The starting design is an antibody Fv that sits against the strands of a polyketide cyclase/dehydrase/lipid transport protein from Actinomycetes. All structures and outcomes here are computed predictions, plausible but untested by experiment.

Target: MRRHLEVCGPRDAADVWDRYVRPARWAEWSPQIRSVDYAEPELRERTGGVVHGPFGVRARFFVARVSPPQSWLWDVFVAGAAVELSHRVEPVAEGTRTTLTIRGPGPLVLPYVPLARLALRRLVSD

Starting design: VH: QVQLVQSGAEVKKPGASVKVSCKASGYDPDILIIHWVRQAPGQGLEWMGYIIIELGLAKYNEKFRGKATMTSDTSASTAYMELSSLRSDDTAVYYCAREGGKTHAFAYWGQGTTVTVSS VL: DIVMTQSPSTLSASVGDRVTITCKASQDIDKFLAWYQQKPGKAPKLLISDASRLQSGVPSRFSGSGSGTEFTLTISSLQPDDFATYFCQQADYYPLTFGQGTKLEIK

A model of the two together, with the target as the first chain:
């Protein structure tokens, strides 16, 4: 199953990119993330970590691609399956256009879509 | 020096299963990820998925979900791929491959394992 | 899935010729495109990554260019060792996908 999200907001694109590449700060704008175990201050290709969600939920992840300042791709492993998340950041006249493509099993992707949309809105907000 | 060595050729009957191995050596300290790629006779290349050897976590191309099962043995630096319920159209060469350190491409390939499914 | 379309499917050429193989992606893949050479009975060999990055040990007569949706592999002066099948592969989105291949044959 594939879903494509697009959200625009006033935050500068360089700032949006900075928020993406600092995993320790993801909890500041992503409501489904309580904390992140990640060994480095900045996101790097071919690395992994753990995202901690509400109710003790833990998900391992693998960072497949990072193309600064524009896009990155990661896999999040939940319930024995991988959910692929592909992010792009595009500067526009009045801020930033973000896109997210989510691929994975329908039971994992569909419930995540509204949470992901909320996170993207917070990401690009002042 | 990075090296990927695969198990030998297999001849199977329809309905059987086969398990192909890929042993990695000479890799750097980054997370070791092994991709699987198949090539049917006279055909192009198809990406089947990858496995993170240290974690035993696999991502599958949806086309091969349920057909392929990827596992690993971290202590042996070995990836495995099992193909179940074999059919004649599963006849192919199966490669393992690894990306280069800073490249988005398969710099290292195993020699290939030919799986032949015939009655 | 991103469809990779190569042209031509077969190319006949002579030693010393300059040849060009084209690969078109069904959507923008930035620079995340690789080129491989494959000879019968052998595993593919990486020639170029990231559209234009020549791999170590690959002769300088091979070059790659392009971004977005159109990419080109060029061999400036064919040598006898260059007669093989060539594949492009996108590495931007899963599933990773390959072009159908271009067979380069002796004229």
């Amino acid at each position: 199953m594939r879903r494509h999200l697009e959200v625009c907001g006033p935050r500068d694109a360089a700032d949006v990119w900075d928020r993406y590449v600092r995993p320790a700060r993801w909890a500041e704008w992503s409501p489904q993330i309580r904390s992140v175990d990640y060994a480095e201050p900045e996101l790097r290709e071919r690395t992994g970590g753990v995202v901690h969600g509400p109710f003790g939920v833990r998900a391992r992840f693998f960072v497949a691609r990072v193309s600064p300042p524009q896009s990155w791709l990661w896999d999040v492993f939940v319930a024995g399956a991988a959910v692929e998340l592909s992010h792009r950041v595009e500067p526009v006249a009045e801020g930033t256009r973000t896109t997210l493509t989510i691929r994975g099993p329908g039971p994992l992707v569909l419930p995540y879509v509204p949470l992901a949309r909320l996170a993207l809105r917070r990401l690009v907000s002042d | 020096q990075v090296q990927l060595v695969q198990s030998g050729a297999e001849v199977k009957k329809p309905g059987a299963s086969v398990k192909v191995s890929c042993k990695a050596s000479g890799y750097d300290p980054d997370i070791l990820i092994i991709h699987w790629v198949r090539q049917a006779p006279g055909q192009g290349l198809e990406w089947m998925g990858y496995i993170i050897i240290e974690l035993g976590l696999a991502k599958y191309n949806e086309k091969f979900r349920g057909k392929a099962t990827m596992t690993s043995d971290t202590s042996a630096s070995t990836a495995y791929m099992e193909l179940s319920s074999l059919r004649s159209d599963d006849t192919a060469v199966y490669y393992c491959a690894r990306e280069g350190g800073k490249t988005h491409a398969f710099a290292y390939w195993g020699q290939g394992t030919t799986v032949t499914v015939s009655s | 899935d991103i469809v990779m379309t190569q042209s031509p499917s077969t190319l006949s050429a002579s030693v010393g010729d300059r040849v060009t193989i084209t690969c078109k992606a069904s959507q923008d893949i930035d620079k995340f495109l690789a080129w491989y050479q494959q000879k019968p009975g052998k595993a593919p060999k990486l020639l170029i990554s990231d559209a234009s990055r020549l791999q170590s040990g690959v002769p300088s007569r091979f070059s790659g260019s392009g971004s977005g949706t159109e990419f080109t592999l060029t061999i400036s002066s064919l040598q006898p060792d260059d007669f093989a099948t060539y594949f492009c592969q996108q590495a931007d989105y899963y599933p990773l996908t390959f072009g159908q291949g271009t067979k380069l044959e002796i004229k």

Binder residues are marked HC (heavy chain) or LC (light chain) and numbered sequentially along each chain. HC Ile33, Tyr50, Ile52 and Leu57 cover the target's Phe62 and Phe77. Salt bridges join HC Asp30 to target Arg44, HC Glu99 to target Arg46 and Arg65, and HC Lys59 to target Asp75 and Glu84. LC Tyr94 lies against target Ala64, Leu73 and Glu84. Each step alters the parent, the best design so far, and is compared with it.

What happens on changing HC histidine 104 to asparagine, LC alanine 91 to tyrosine and LC tyrosine 94 to leucine? Predicted affinity falls sharply. In the parent, HC His104 hydrogen-bonds to target Glu45, the LC Ala91 backbone bonds to target Arg65, and LC Tyr94 covers target Leu73. The variant cannot be placed reliably, and this step alone singles out no change.

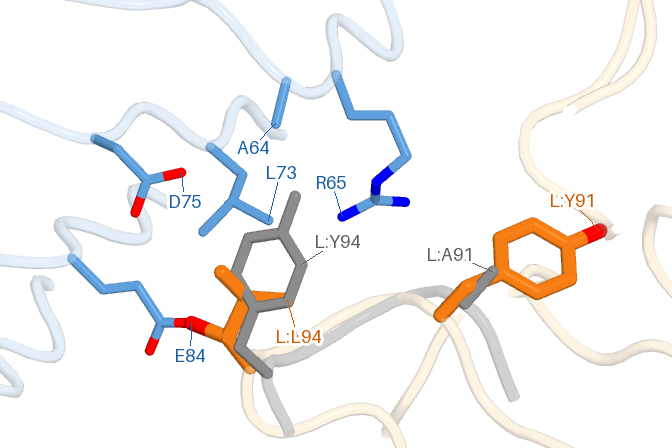
LC tyrosine 94 to leucine and alanine 91 to tyrosine, with old side chains gray, new ones orange, and target residues, including Arg65, Leu73 and Glu84, blue. Only one of the repeated predictions is pictured each time, with dashes for its possible hydrogen bonds; the text goes by what most predictions agree on, which may be fewer bonds.

How does HC leucine 57 to isoleucine fare? It is expected to be a much weaker binder. The leucine rests against target Arg60 and Phe77, whereas the variant has no dependable fit. Both side chains are equally large and nonpolar, so branching next to the backbone may be the difficulty.

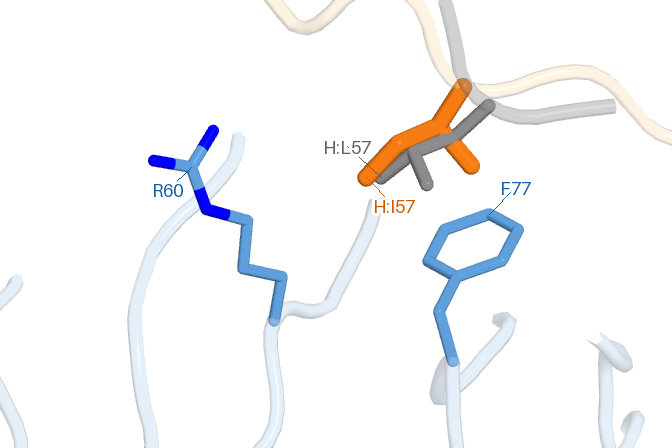
HC leucine 57 to isoleucine, beside target Arg60 and Phe77.

What follows from HC isoleucine 33 to proline? Predicted binding is improved, and this becomes the parent. Proline keeps the contact with target Phe62, and HC Leu32 now meets target Arg46, although HC Tyr50 leaves target Phe62 and HC Ile52 leaves target Phe77. Proline restricts the backbone, which may hold the loop in a useful shape.

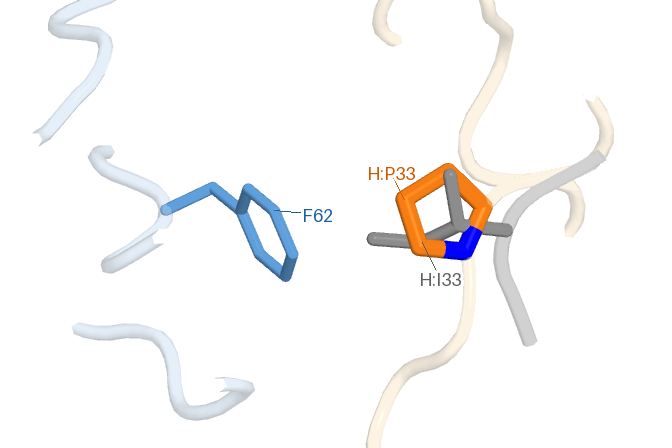
HC isoleucine 33 to proline, beside target Phe62.

What about HC isoleucine 31 to arginine, tyrosine 50 to histidine and lysine 59 to glutamate together? Predicted binding is greatly reduced, with no trustworthy arrangement of the complex. The parent's HC Ile31 touches target Phe62, HC Tyr50 hydrogen-bonds to target Asp75, and HC Lys59 pairs with target Asp75 and Glu84. Glutamate would plausibly repel those acids, though its effect is not isolated.

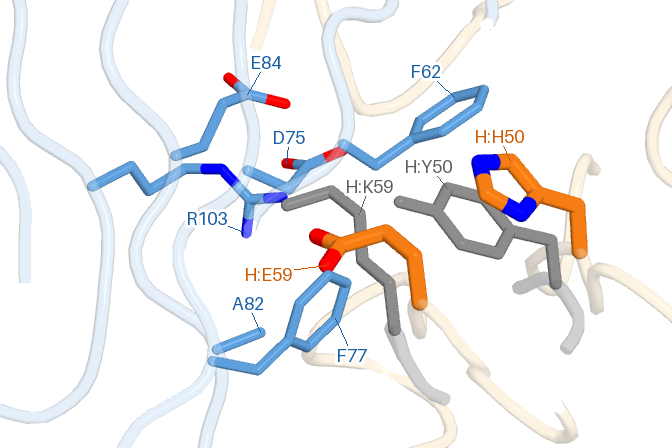
HC lysine 59 to glutamate and tyrosine 50 to histidine, near target Asp75, Phe77 and Glu84.

What does HC leucine 57 to tryptophan do? Predicted affinity drops steeply. Leucine's fit against target Arg60 and Phe77 gives way to an uncertain placement. The indole may be too bulky, and together with the isoleucine result this suggests that hydrophobicity alone is not enough here.

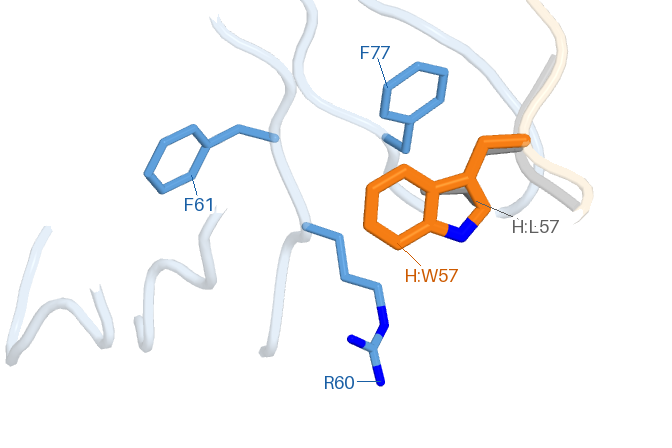
HC leucine 57 to tryptophan, near target Arg60, Phe61 and Phe77.

How does the parent respond to HC tyrosine 50 to proline, HC glycine 101 to serine and LC aspartate 30 to glycine? A far weaker binder is expected, and its position is unresolved. Proline cannot reproduce the tyrosine's hydrogen bond to target Asp75 or its aromatic contact with target Phe77. However, the HC Gly101 backbone bonds to target Arg46 and may matter too. LC Asp30 has no lasting contact.

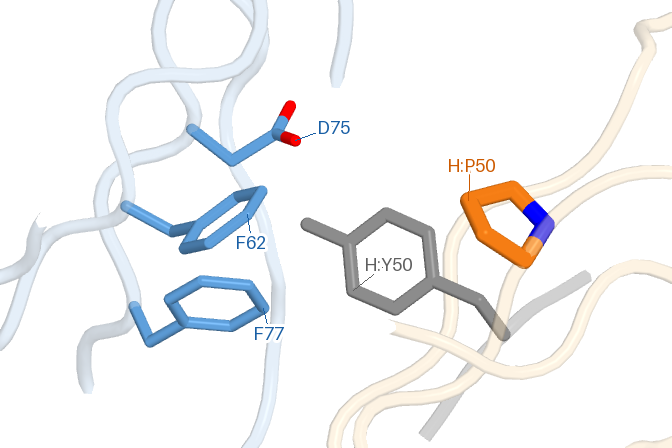
HC tyrosine 50 to proline, near target Phe62, Asp75 and Phe77.

What comes of LC tyrosine 94 to leucine alone? Predicted binding is severely reduced. The parent's tyrosine lies against target Leu73 and Glu84 while its backbone bonds to target Arg103, but with leucine no clear binding mode emerges. This change may therefore have been enough to cause the first step's loss.

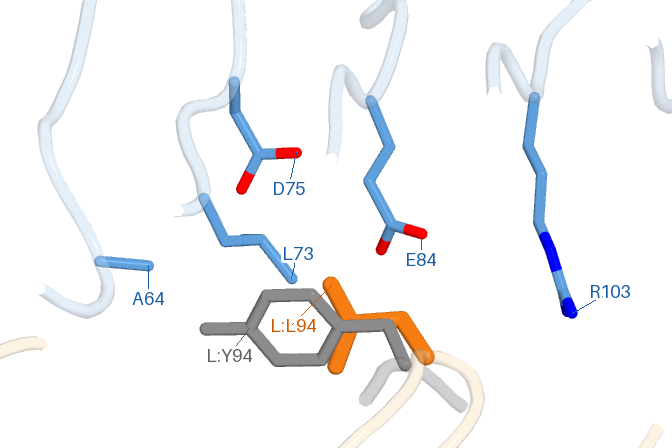
LC tyrosine 94 to leucine, near target Leu73, Glu84 and Arg103.

What if the changes are HC proline 33 to isoleucine, HC lysine 102 to tyrosine and LC tyrosine 93 to aspartate? Predicted affinity falls a long way. The step removes the favorable proline at target Phe62, a lysine that grazes target Arg46, and a tyrosine that hydrogen-bonds to target Arg88. The variant's contacts are uncertain, and the loss cannot be apportioned.

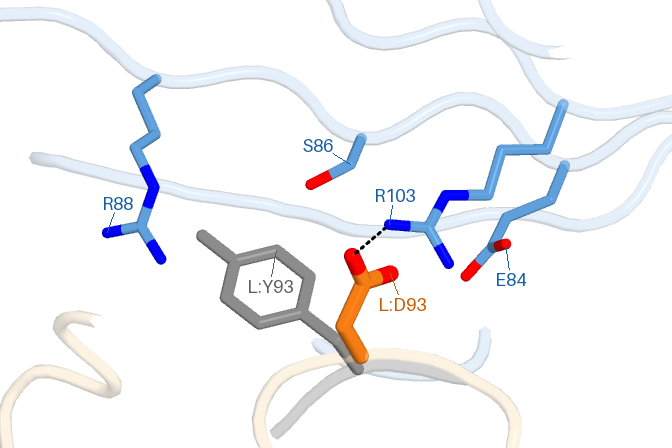
LC tyrosine 93 to aspartate, near target Glu84, Ser86, Arg88 and Arg103.

Where do HC aspartate 30 to tyrosine, HC lysine 102 to histidine and LC tyrosine 94 to phenylalanine lead? The variant is expected to be a weaker binder. HC position 30 loses its salt bridge to target Arg44, a plausible but unproven cause. HC His102 still only brushes target Arg46. LC Phe94 keeps the ring's contacts, while its backbone bond moves from target Arg103 to Glu84.

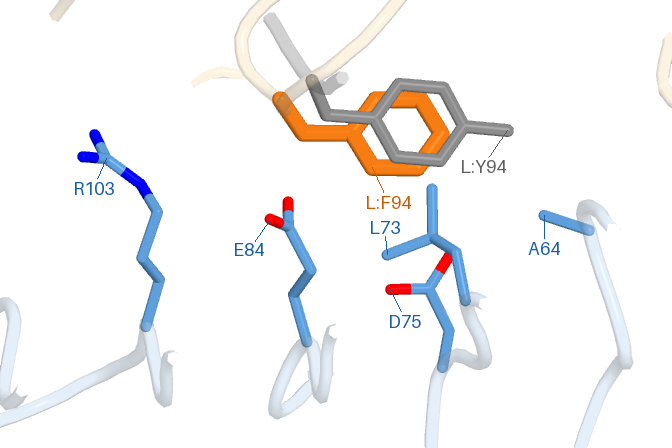
LC tyrosine 94 to phenylalanine, near target Leu73, Glu84 and Arg103.

What results from HC proline 33 to alanine, tyrosine 50 to aspartate and glycine 101 to leucine? There is a large fall in predicted affinity, and no convincing placement. The original residues meet target Phe62, Asp75, Phe77 and Arg46. An acid facing target Asp75 could be repelled, and leucine could crowd its loop, but neither is tested separately.

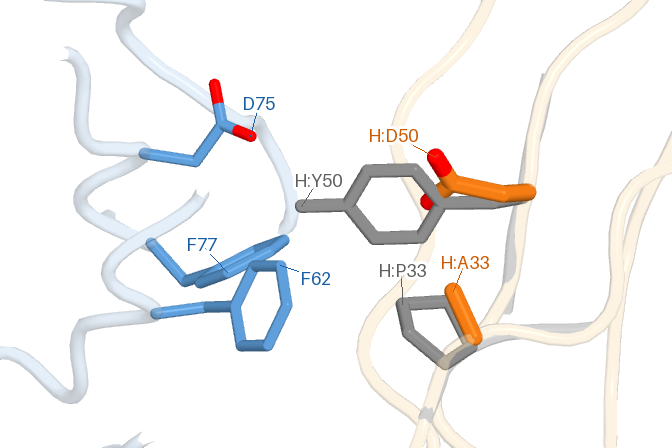
HC tyrosine 50 to aspartate and proline 33 to alanine, overlaid on the parent's pose near target Phe62, Asp75 and Phe77.

What comes of LC tyrosine 94 to glycine? Predicted affinity rises sharply, and the change is carried forward. The ring's contacts vanish, and the backbone bonds to target Glu84. LC Tyr93 also gains contact with that glutamate, and HC Leu55 with target Arg60. The phenylalanine variant makes the same backbone bond, so that bond may not be the whole explanation. Glycine perhaps lets the loop settle in a way that larger residues prevent.

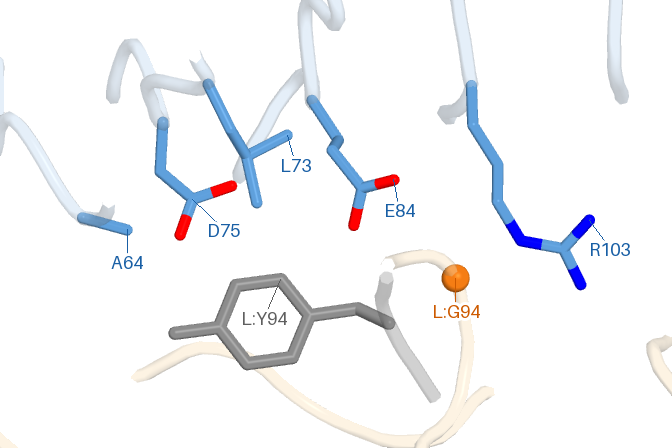
LC tyrosine 94 to glycine, near target Leu73, Glu84 and Arg103.

How do HC isoleucine 31 to leucine, LC alanine 91 to tyrosine and LC tyrosine 93 to glutamate fare together? A stronger binder is expected, and all three pass into the parent. HC Leu31 and LC Tyr91 keep their predecessors' contacts. LC Glu93 trades packing against target Leu73, Glu84 and Thr101 for salt bridges to target Arg2 and Arg103. That charge pairing may explain the gain, but the credit belongs to the group.

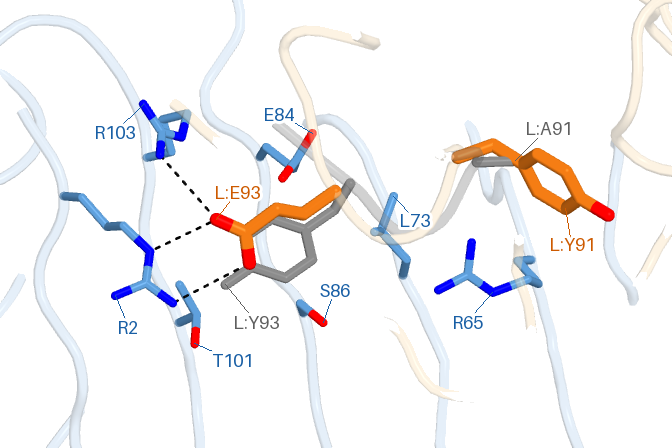
LC tyrosine 93 to glutamate and alanine 91 to tyrosine, near target Arg2, Arg65 and Arg103.

What does LC aspartate 92 to histidine do? Predicted binding is essentially unchanged, and the parent stays. Salt bridges to target Arg65 and Arg88 disappear, while the backbone bond to Arg65 survives. Those bridges may contribute little overall, as often happens when water competes for charged groups.

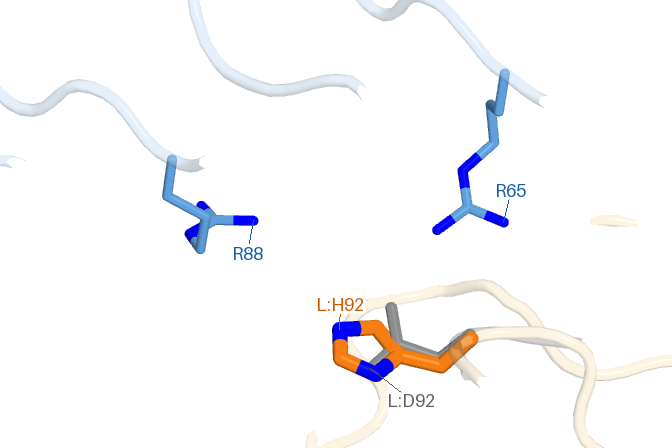
LC aspartate 92 to histidine, beside target Arg65 and Arg88.

And HC isoleucine 52 to leucine? Predicted affinity holds about level, so isoleucine is retained. Either residue touches target Phe62, and an added contact between HC Tyr50 and that ring brings no evident benefit. This position seems to accept both shapes.

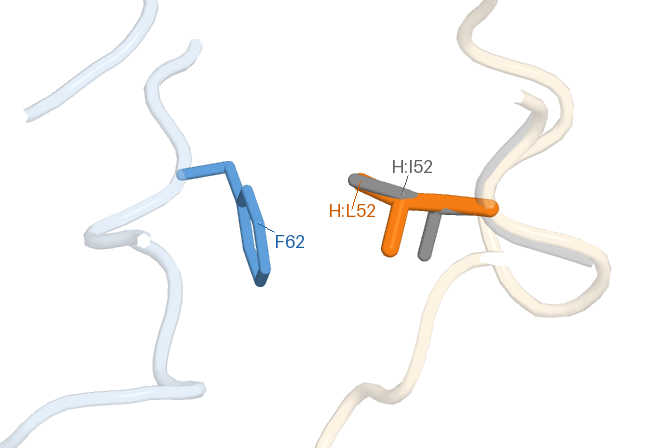
HC isoleucine 52 to leucine, beside target Phe62.

What happens with HC leucine 57 to aspartate? Predicted binding is about the same, and the change is not kept. Aspartate still touches target Phe77 and forms a salt bridge with target Arg60. HC Ile52 gains contact with the former as HC Leu55 loses its packing against the latter. Charge pairing may offset lost packing, although the comparison with isoleucine and tryptophan is imperfect because their parents differ.

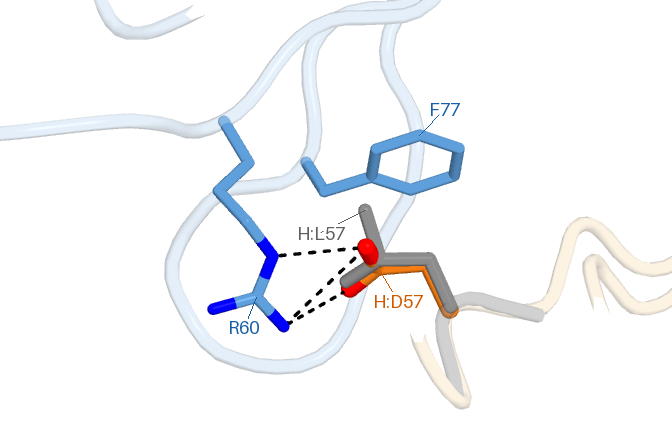
HC leucine 57 to aspartate, beside target Arg60 and Phe77.

The best design overall comes from the twelfth step and is expected to be a far stronger binder than the start. It differs by HC Leu31 and Pro33 and LC Tyr91, Glu93 and Gly94.

Final design: VH: QVQLVQSGAEVKKPGASVKVSCKASGYDPDLLPIHWVRQAPGQGLEWMGYIIIELGLAKYNEKFRGKATMTSDTSASTAYMELSSLRSDDTAVYYCAREGGKTHAFAYWGQGTTVTVSS VL: DIVMTQSPSTLSASVGDRVTITCKASQDIDKFLAWYQQKPGKAPKLLISDASRLQSGVPSRFSGSGSGTEFTLTISSLQPDDFATYFCQQYDEGPLTFGQGTKLEIK

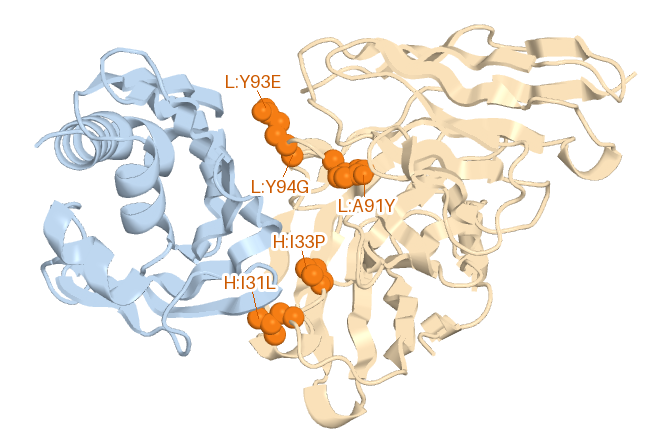
The whole final complex, with the target pale blue, the binder pale orange and side chains that differ from the start as orange spheres.

The predictions favor a binder that covers target Phe62 and Phe77 with well-fitted side chains: proline at HC 33, leucine or isoleucine at HC 31 and 52, and tyrosine at HC 50, which also bonds to target Asp75. HC 57 takes leucine or aspartate. Around this patch they favor complementary charges, with acids at HC 30, HC 99 and LC 93 facing target Arg44, Arg46, Arg2 and Arg103, and lysine at HC 59 facing target Asp75 and Glu84, though none is tested alone. The charge at LC 92 appears dispensable.

Backbone hydrogen bonds also carry the modelled interface, from the loop around HC Gly101 to target Arg46, and from LC 91, 92 and 94 to target Arg65, Glu84 and Arg103. Glycine is strongly preferred at LC 94. The predictions argue against leucine there, against isoleucine or tryptophan at HC 57 and, less certainly because the changes come in groups, against replacing HC Asp30, Tyr50, Lys59 or Gly101.